Reshaping a nanobody against a MORN repeat protein

The target is a MORN repeat protein from Microbacterium barkeri: MSRPLPEQEALAVPDGVYYAVFDDQGEPGTPLSQRGIFTTWTFEGAAVDFGEFECTEERPLFERSGEIVGQSVRWNSYDGETPILTPHEDGSVGVEDMYDTFVLFPDGSPEADDVKARVAANPACAG

The starting nanobody, numbered sequentially along its chain like the target, is: DVQLQASGGGSVQAGGSLRLSCVASQNMFFYFNYGWYRQVPGSQRERVALINDDDKDYAGSVEGRFTISRDNAKNSIYLQMNNLKPEDSAVYYCRAGGYRGYWGQGTQVTVSS

Predicted structure:
């Protein structure tokens, strides 16, 4: 008698808000180098909310929800790329997509604090 | 790697029109948002227009005069600029948003009195 194989369980990412950090901080074409644009990923169980904001979370440029399936995220109303998540021992999460590789750092980390500080200092956000 | 190519800038007298085009190097998908920004020397880039799926948003100074649109079959977004004013003179940049942003090269718009 064989047991059915379990469905692929969603990767467990600790709940919370994470800030995306890119290796090219401050370079042209990055969110932090122009207009104080930053992105967050919010995890609640398997639910994932992506947001792209200008200066503050109250000024969204783009938002999309999705869910973790296995080690990937499937976005609602989107049938293309499914980024792959790799949790790290320090609490950060690696993200690998078709176009780039970057890291998510949890709120309260030094890296997330640096994102917030750079956004707050951006002249575009002084108004 | 997403590459954006902006074109259509030029010189025009006040009251005139220009149409900017921005072509993406790869298929545009629903998760990319797109925008046009402008910058005068010494200032920060300012958002002029944004398109999310079919939702459009404009800066107050250009509302009613500028129209953003996209054509997914041509991997392109456009900015139709009507009734141009000297204060619209700037370098215009297209941007594709997503996990990280991608900027096009600028195209100069010059509006003379």
């Amino acid at each position: 008698m064989s047991r059915p194989l379990p469905e692929q369980e969603a990767l467990a990412v600790p709940d919370g808000v994470y800030y995306a950090v890119f290796d090219d901080q401050g370079e042209p074409g990055t969110p932090l180098s122009q207009r104080g644009i930053f992105t967050t990923w919010t995890f609640e169980g398997a639910a994932v909310d992506f947001g792209e904001f200008e200066c503050t979370e109250e000024r969204p440029l783009f938002e999309r929800s999705g869910e973790i399936v296995g080690q990937s995220v499937r976005w609602n109303s989107y049938d293309g790329e499914t980024p792959i998540l790799t949790p790290h021992e320090d609490g950060s999460v690696g993200v690998e997509d078709m176009y780039d590789t970057f890291v998510l750092f949890p709120d309260g980390s030094p890296e997330a604090d640096d994102v917030k500080a750079r956004v707050a200092a951006n002249p575009a956000c002084a108004g | 790697d997403v590459q954006l190519q902006a074109s259509g800038g030029g010189s025009v007298q006040a009251g005139g029109s220009l149409r900017l085009s921005c072509v993406a190097s790869q298929n545009m998908f629903f998760y990319f948002n797109y925008g046009w920004y402008r910058q005068v020397p010494g200032s920060q880039r300012e958002r002029v227009a944004l398109i999310n799926d079919d939702d459009k948003d404009y800066a107050g100074s250009v509302e009613g005069r500028f129209t953003i649109s996209r054509d997914n079959a041509k991997n392109s977004i456009y900015l139709q600029m009507n009734n141009l004013k000297p204060e619209d003179s700037a370098v215009y940049y297209c941007r594709a948003g997503g996990y990280r942003g991608y900027w096009g090269q600028g195209t100069q718009v010059t509006v003379s009195s």

All structures and binding changes here are computed predictions, not laboratory measurements.

In the starting binder, CDR1's F30 grazes target Y78 and CDR2's L50 rests on target L61. In CDR3, R100 forms salt bridges with target D24 and D100, and G101 skims target P31. Does F30→Y/L50→R/R100→E/G101→K raise predicted binding? It doesn't; it lowers it sharply, leaving no reliable pose. Placing glutamate beside two aspartates is a plausible cause, though the substitutions aren't tested separately.

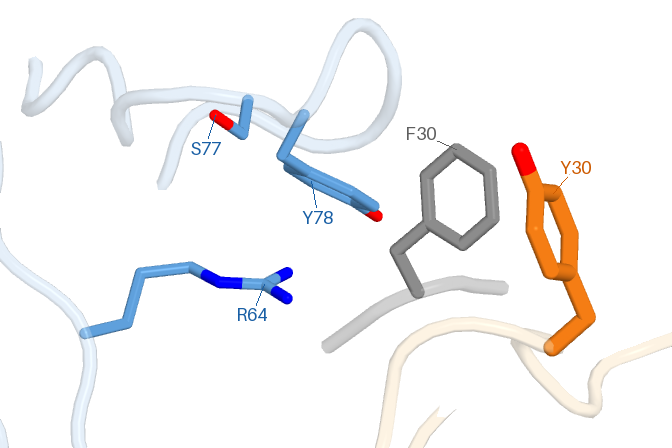
F30→Y overlaid on the earlier pose near target R64, S77 and Y78, with the old side chain gray, the new one orange and target residues blue. The close-ups each come from a single predicted structure, whose polar contacts are dashed; some don't hold up in repeat predictions, and the text doesn't count them.

Binder N33 hydrogen-bonds to target E52 and binder N52 to the backbone of target L61, and both touch target F62. Binder D55 has no steady partner, while G98 brushes target T39, F50 and E52. Is predicted binding impaired by N33→T/N52→A/D55→R/G98→R? Not at all; it's enhanced, and this becomes the running best. T33 and A52 keep only the F62 contact, but R55 takes over the bond to L61. R98 forms a salt bridge with target D97 and hydrogen-bonds to target Y78 and the E81 backbone. Although binder R100 loses its bridge to target D100, the added positive charge probably suits this acidic target.

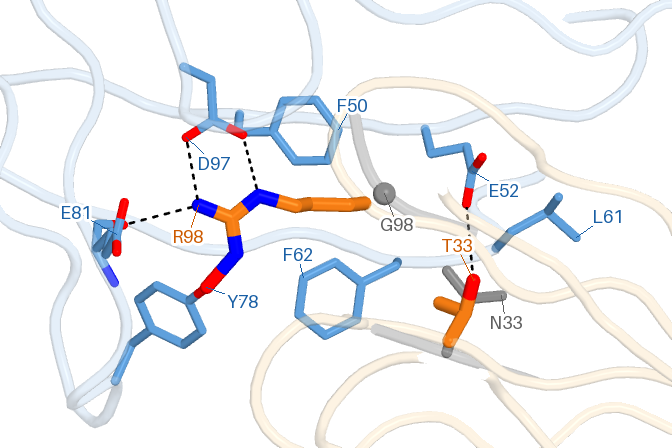
G98→R and N33→T with target F50, E52, L61, F62, Y78, E81 and D97.

Binder F29 now grazes target Y78 and F30 leans on target Y99, while R55 and R98 hold their new bonds. Is F29→L/F30→V/R55→Q/R98→N expected to enhance or reduce affinity? It is expected to reduce it. The pose shifts, and L29, V30 and Q55 find no steady partners. N98 bonds to target Y78 and R64 but cannot replace the salt bridge to D97, which may be part of the cost.

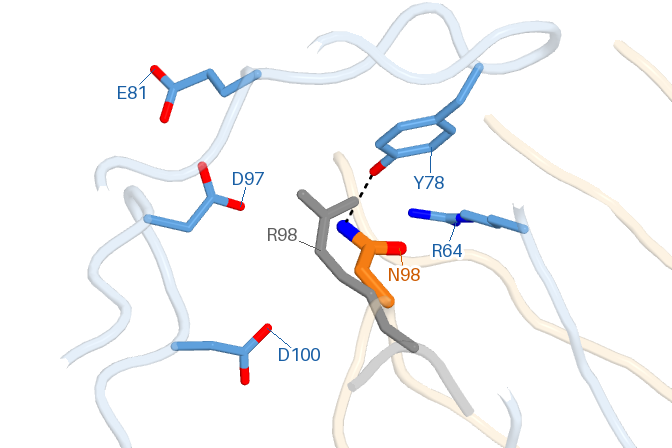
R98→N with target R64, Y78, E81, D97 and D100.

Back on the running best, binder F29, F30 and R55 have those same contacts, and R100 lies against target F22 and D100 while pairing with D24. Does F29→W/F30→Y/R55→E/R100→D impair modelled binding? Yes, severely, and no dependable pose emerges. Turning two arginines into acids likely sets up repulsion, especially at binder position 100.

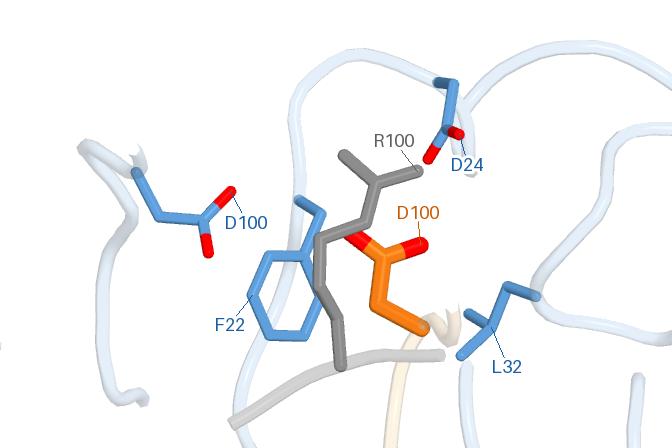
R100→D overlaid on the earlier pose near target F22, D24, L32 and D100.

In CDR1, binder F32 nestles among target F50, F62 and Y78, and F30 touches target Y99. Does F30→Y/F32→R raise predicted binding? No, it falls steeply. The nanobody docks differently, with R32 against target Y99 and Y30 lacking a steady contact. A charged side chain is probably a poor substitute for phenylalanine in that aromatic cluster.

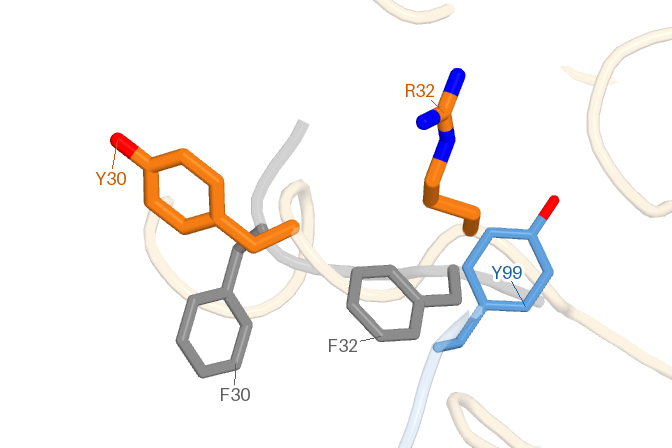
F32→R and F30→Y near target Y99, with the old binder overlaid on the new pose.

Binder F32 sits in that cluster, A52 touches target F62, and R98 links target Y78, E81 and D97. Is predicted binding impaired by F32→L/A52→T/R98→Y? Yes, it's impaired. In a shifted pose, L32 loses touch with the target, T52 meets target Y78, and Y98 takes over the contacts with F50, F62 and Y78. The cluster still has a ring to hold, but apparently that doesn't repay the loss of the original arrangement and its salt bridge.

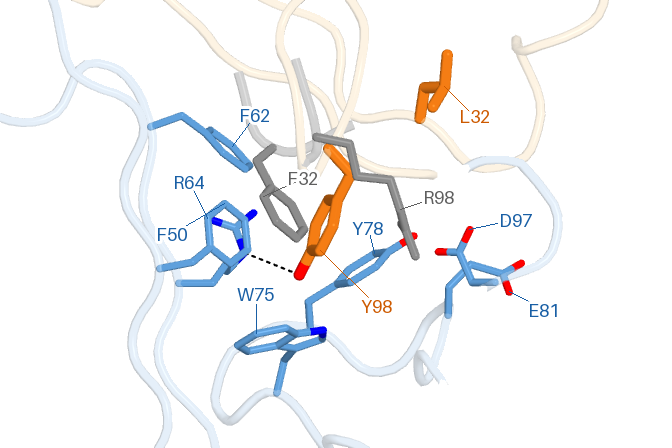
R98→Y and F32→L with target F50, F62, R64, W75, Y78, E81 and D97.

Binder Y99, in CDR3, fills a pocket lined by target W41, F50, W75, P83, D97 and F102, hydrogen-bonding to W75 and, through backbone, to T39. Binder Y102 bonds to target D100, and R55 to the L61 backbone. Should R55→P/Y99→L/Y102→K enhance or reduce affinity? The prediction is a large reduction, with no trustworthy pose. Leucine lacks tyrosine's ring and hydroxyl, and proline constrains the backbone, so either could contribute.

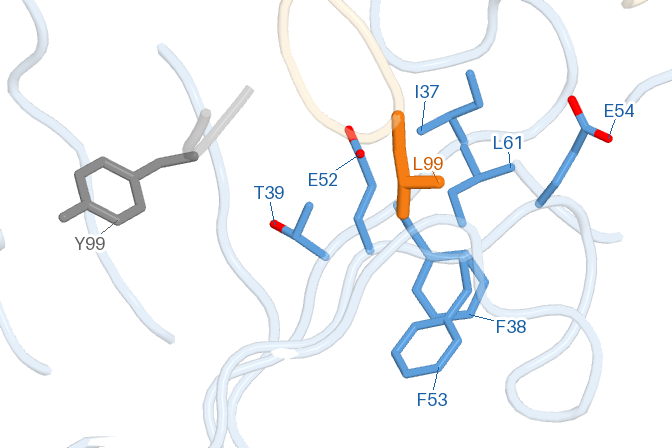
Y99→L overlaid on the earlier pose near target I37, F38, T39, E52, F53, E54 and L61.

With binder F32 in the aromatic cluster and R55 bonded to target L61, does F32→W/R55→W impair modelled binding? Yes, badly. The nanobody adopts another pose, where W32 meets target Y99 and W55 has no steady partner. Tryptophan may be too bulky for the space phenylalanine fills, though the lost R55 bond could also matter.

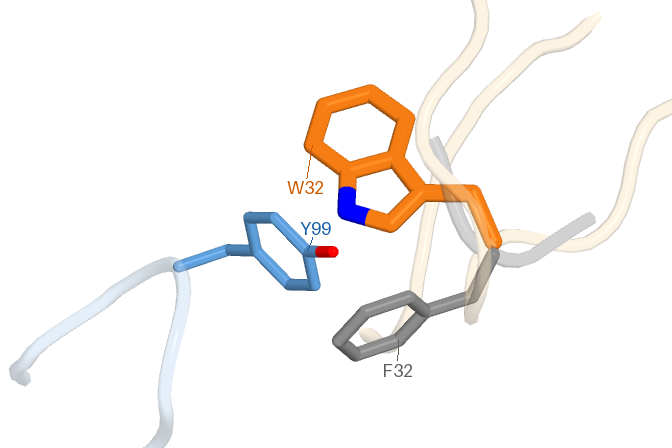
F32→W near target Y99, with the old binder overlaid on the new pose.

Binder F29 skims target Y78, T33 touches target F62, D57 has no steady contact, and Y99 occupies its pocket. Does F29→R/T33→N/D57→S/Y99→F raise predicted binding? It doesn't; it lowers it. The pose shifts, R29 reaches target Y99, N33 stays on F62, and S57 remains free. Binder F99 still fills the pocket but loses the bonds to target W75 and T39, hinting that the hydroxyl helps seat the ring.

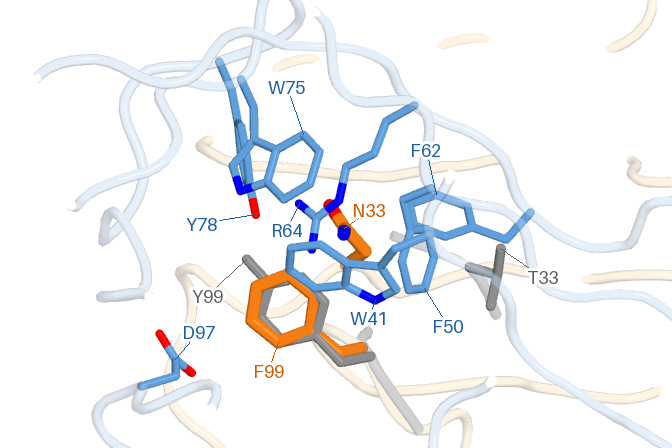
Y99→F and T33→N with target W41, F50, F62, R64, W75, Y78 and D97.

Is predicted binding impaired by R55→V/Y99→L, which replaces the binder's link to target L61 and its pocket tyrosine? Yes, heavily. V55 makes no steady contact, and L99 touches most of the pocket but loses target D97 and both hydrogen bonds. As the pose shifts, binder F32 also leaves target F50 and F62. Hydrophobic contact alone seems insufficient in the pocket.

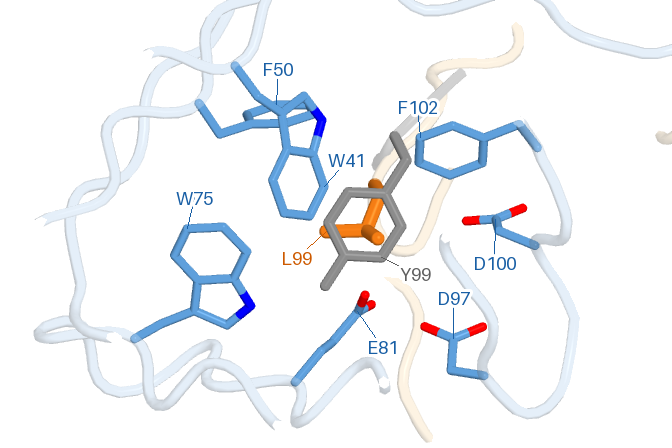
Y99→L with target W41, F50, W75, E81, D97, D100 and F102.

Binder R95, in CDR3, lies along target I37 and forms a salt bridge with target E52. Binder L50 covers target L61, and F32 and Y99 hold their aromatic sites. Is F32→K/L50→R/R95→H/Y99→F expected to enhance or reduce affinity? It is expected to reduce it greatly, and no convincing pose is found. Two hydrophobic contacts become charged, and histidine is shorter than arginine and mostly neutral, so there are several likely causes.

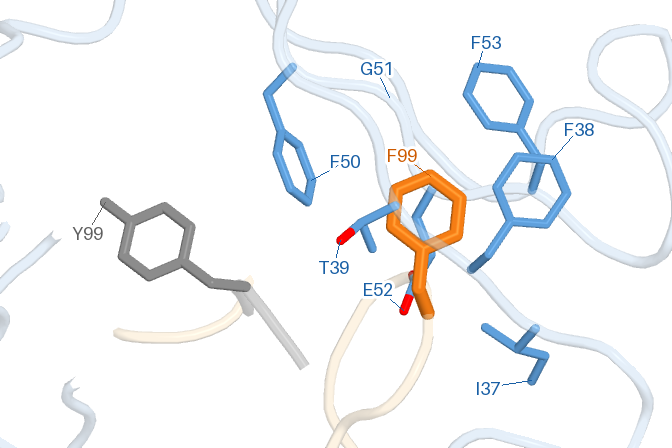
Y99→F overlaid on the earlier pose near target I37, F38, T39, F50, G51, E52 and F53.

Binder T33 touches target F62, R95 and R100 pair with target E52 and D24, and Y99 fills the pocket. Does T33→W/R95→P/Y99→G/R100→E impair modelled binding? Yes, drastically, again without a reliable pose. Removing the pocket side chain and both salt bridges probably leaves CDR3 little to hold on with.

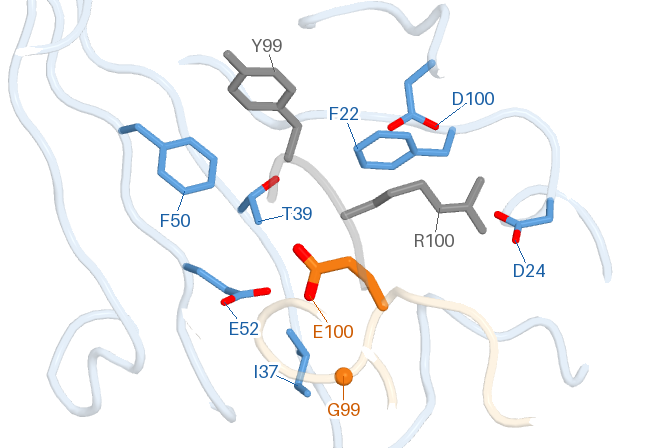
Y99→G and R100→E overlaid on the earlier pose near target F22, D24, I37, T39, F50, E52 and D100.

Neither binder K56, in CDR2, nor G97, in CDR3, touches the target steadily. Does K56→I/G97→A raise predicted binding? It does, and both join the running best. I56 still has no steady partner, and A97 only brushes target E52. Elsewhere, binder Y37 gains a hydrogen bond to target E54 and R100 regains its bridge to target D100, while binder Y99 loses its backbone bond to T39. Alanine may steady the loop, but the direct contacts don't explain the gain.

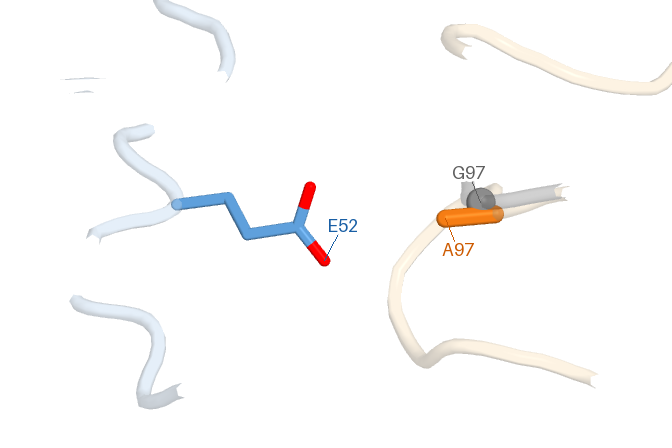
G97→A with target E52.

In this design, binder F29 and Y102 lightly touch target Y78 and D100 respectively, F32 sits in its cluster, and R55 bonds to target L61. Is predicted binding impaired by F29→L/F32→Y/R55→Y/Y102→F? Yes, greatly. The pose shifts, Y55 only grazes target S77, and the other new side chains lack steady contacts. The cluster may have no room even for an added hydroxyl.

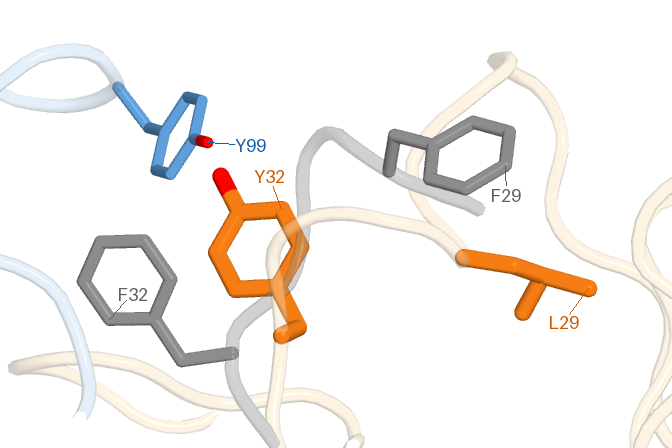
F32→Y and F29→L near target Y99, with the old binder overlaid on the new pose.

Binder F30 now rests on target M98 and Y99, while binder F29, F32 and Y99 keep their places by target Y78, in the cluster and in the pocket. Should F29→D/F30→V/F32→Y/Y99→F enhance or reduce affinity? A large reduction is expected. In a shifted pose, D29 has no steady partner, V30 keeps only target Y99, and Y32 moves to target R64. Binder F99 stays in the pocket without the W75 bond. Disturbing both aromatic sites at once is a likely reason.

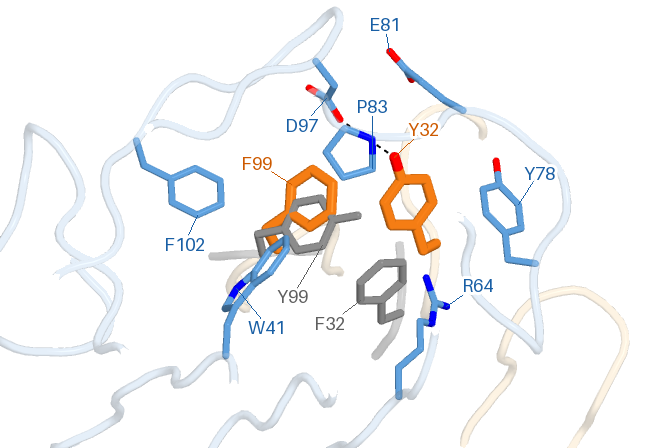
Y99→F and F32→Y with target W41, R64, Y78, E81, P83, D97 and F102.

Within CDR1, binder F29 grazes target Y78, F30 leans on target M98 and Y99, and Y31 has no steady contact. Does F29→S/F30→K/Y31→F impair modelled binding? No, it improves it, giving a new running best. S29 is free, while K30 lies against target Y78 and G80, makes a backbone hydrogen bond with Y78 and forms a salt bridge with target D79. F31 takes up the contact with target Y99. The loop seems to gain a charge pair while keeping an aromatic contact, though no substitution can be credited alone.

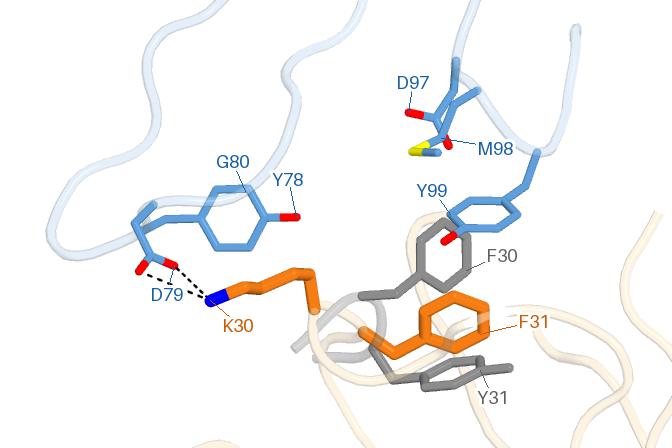
F30→K and Y31→F with target Y78, D79, G80, D97, M98 and Y99.

That design is the overall best, with a confidently modelled interface and far better predicted binding than the start. It carries F29→S/F30→K/Y31→F/N33→T/N52→A/D55→R/K56→I/G97→A/G98→R, and its sequence is: DVQLQASGGGSVQAGGSLRLSCVASQNMSKFFTYGWYRQVPGSQRERVALIADDRIDYAGSVEGRFTISRDNAKNSIYLQMNNLKPEDSAVYYCRAARYRGYWGQGTQVTVSS

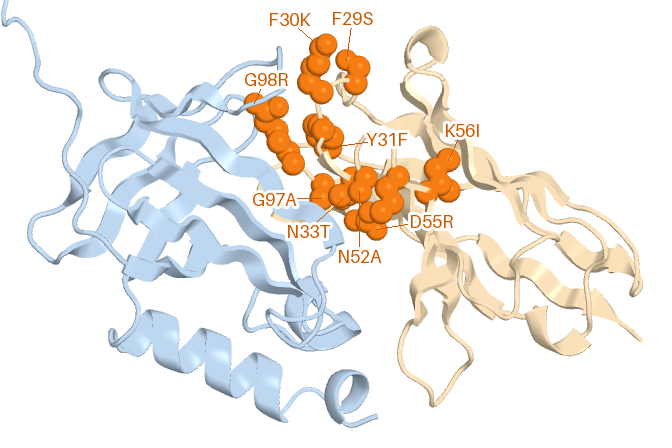
The final complex, with the target pale blue, the binder pale orange and side chains that differ from the start shown as orange spheres.

Since substitutions always came in groups, the lessons are inferences. The predictions favor two aromatic anchors on the binder: tyrosine at 99, filling the pocket and bonding to target W75, and phenylalanine at 32, among target F50, F62 and Y78. Around them they favor positive side chains facing acids, with binder K30 at target D79, R95 at E52, R98 at D97, and R100 at D23, D24 and D100. Binder R47 adds a framework salt bridge to target E54, L50 and R55 engage target L61, and F31 meets target Y99.

The predictions disfavor acids at binder position 100, arginine at 50, and losing the arginines at 55, 95 or 98. They also argue against replacing either anchor, even with a close relative: every variant that did so fared worse.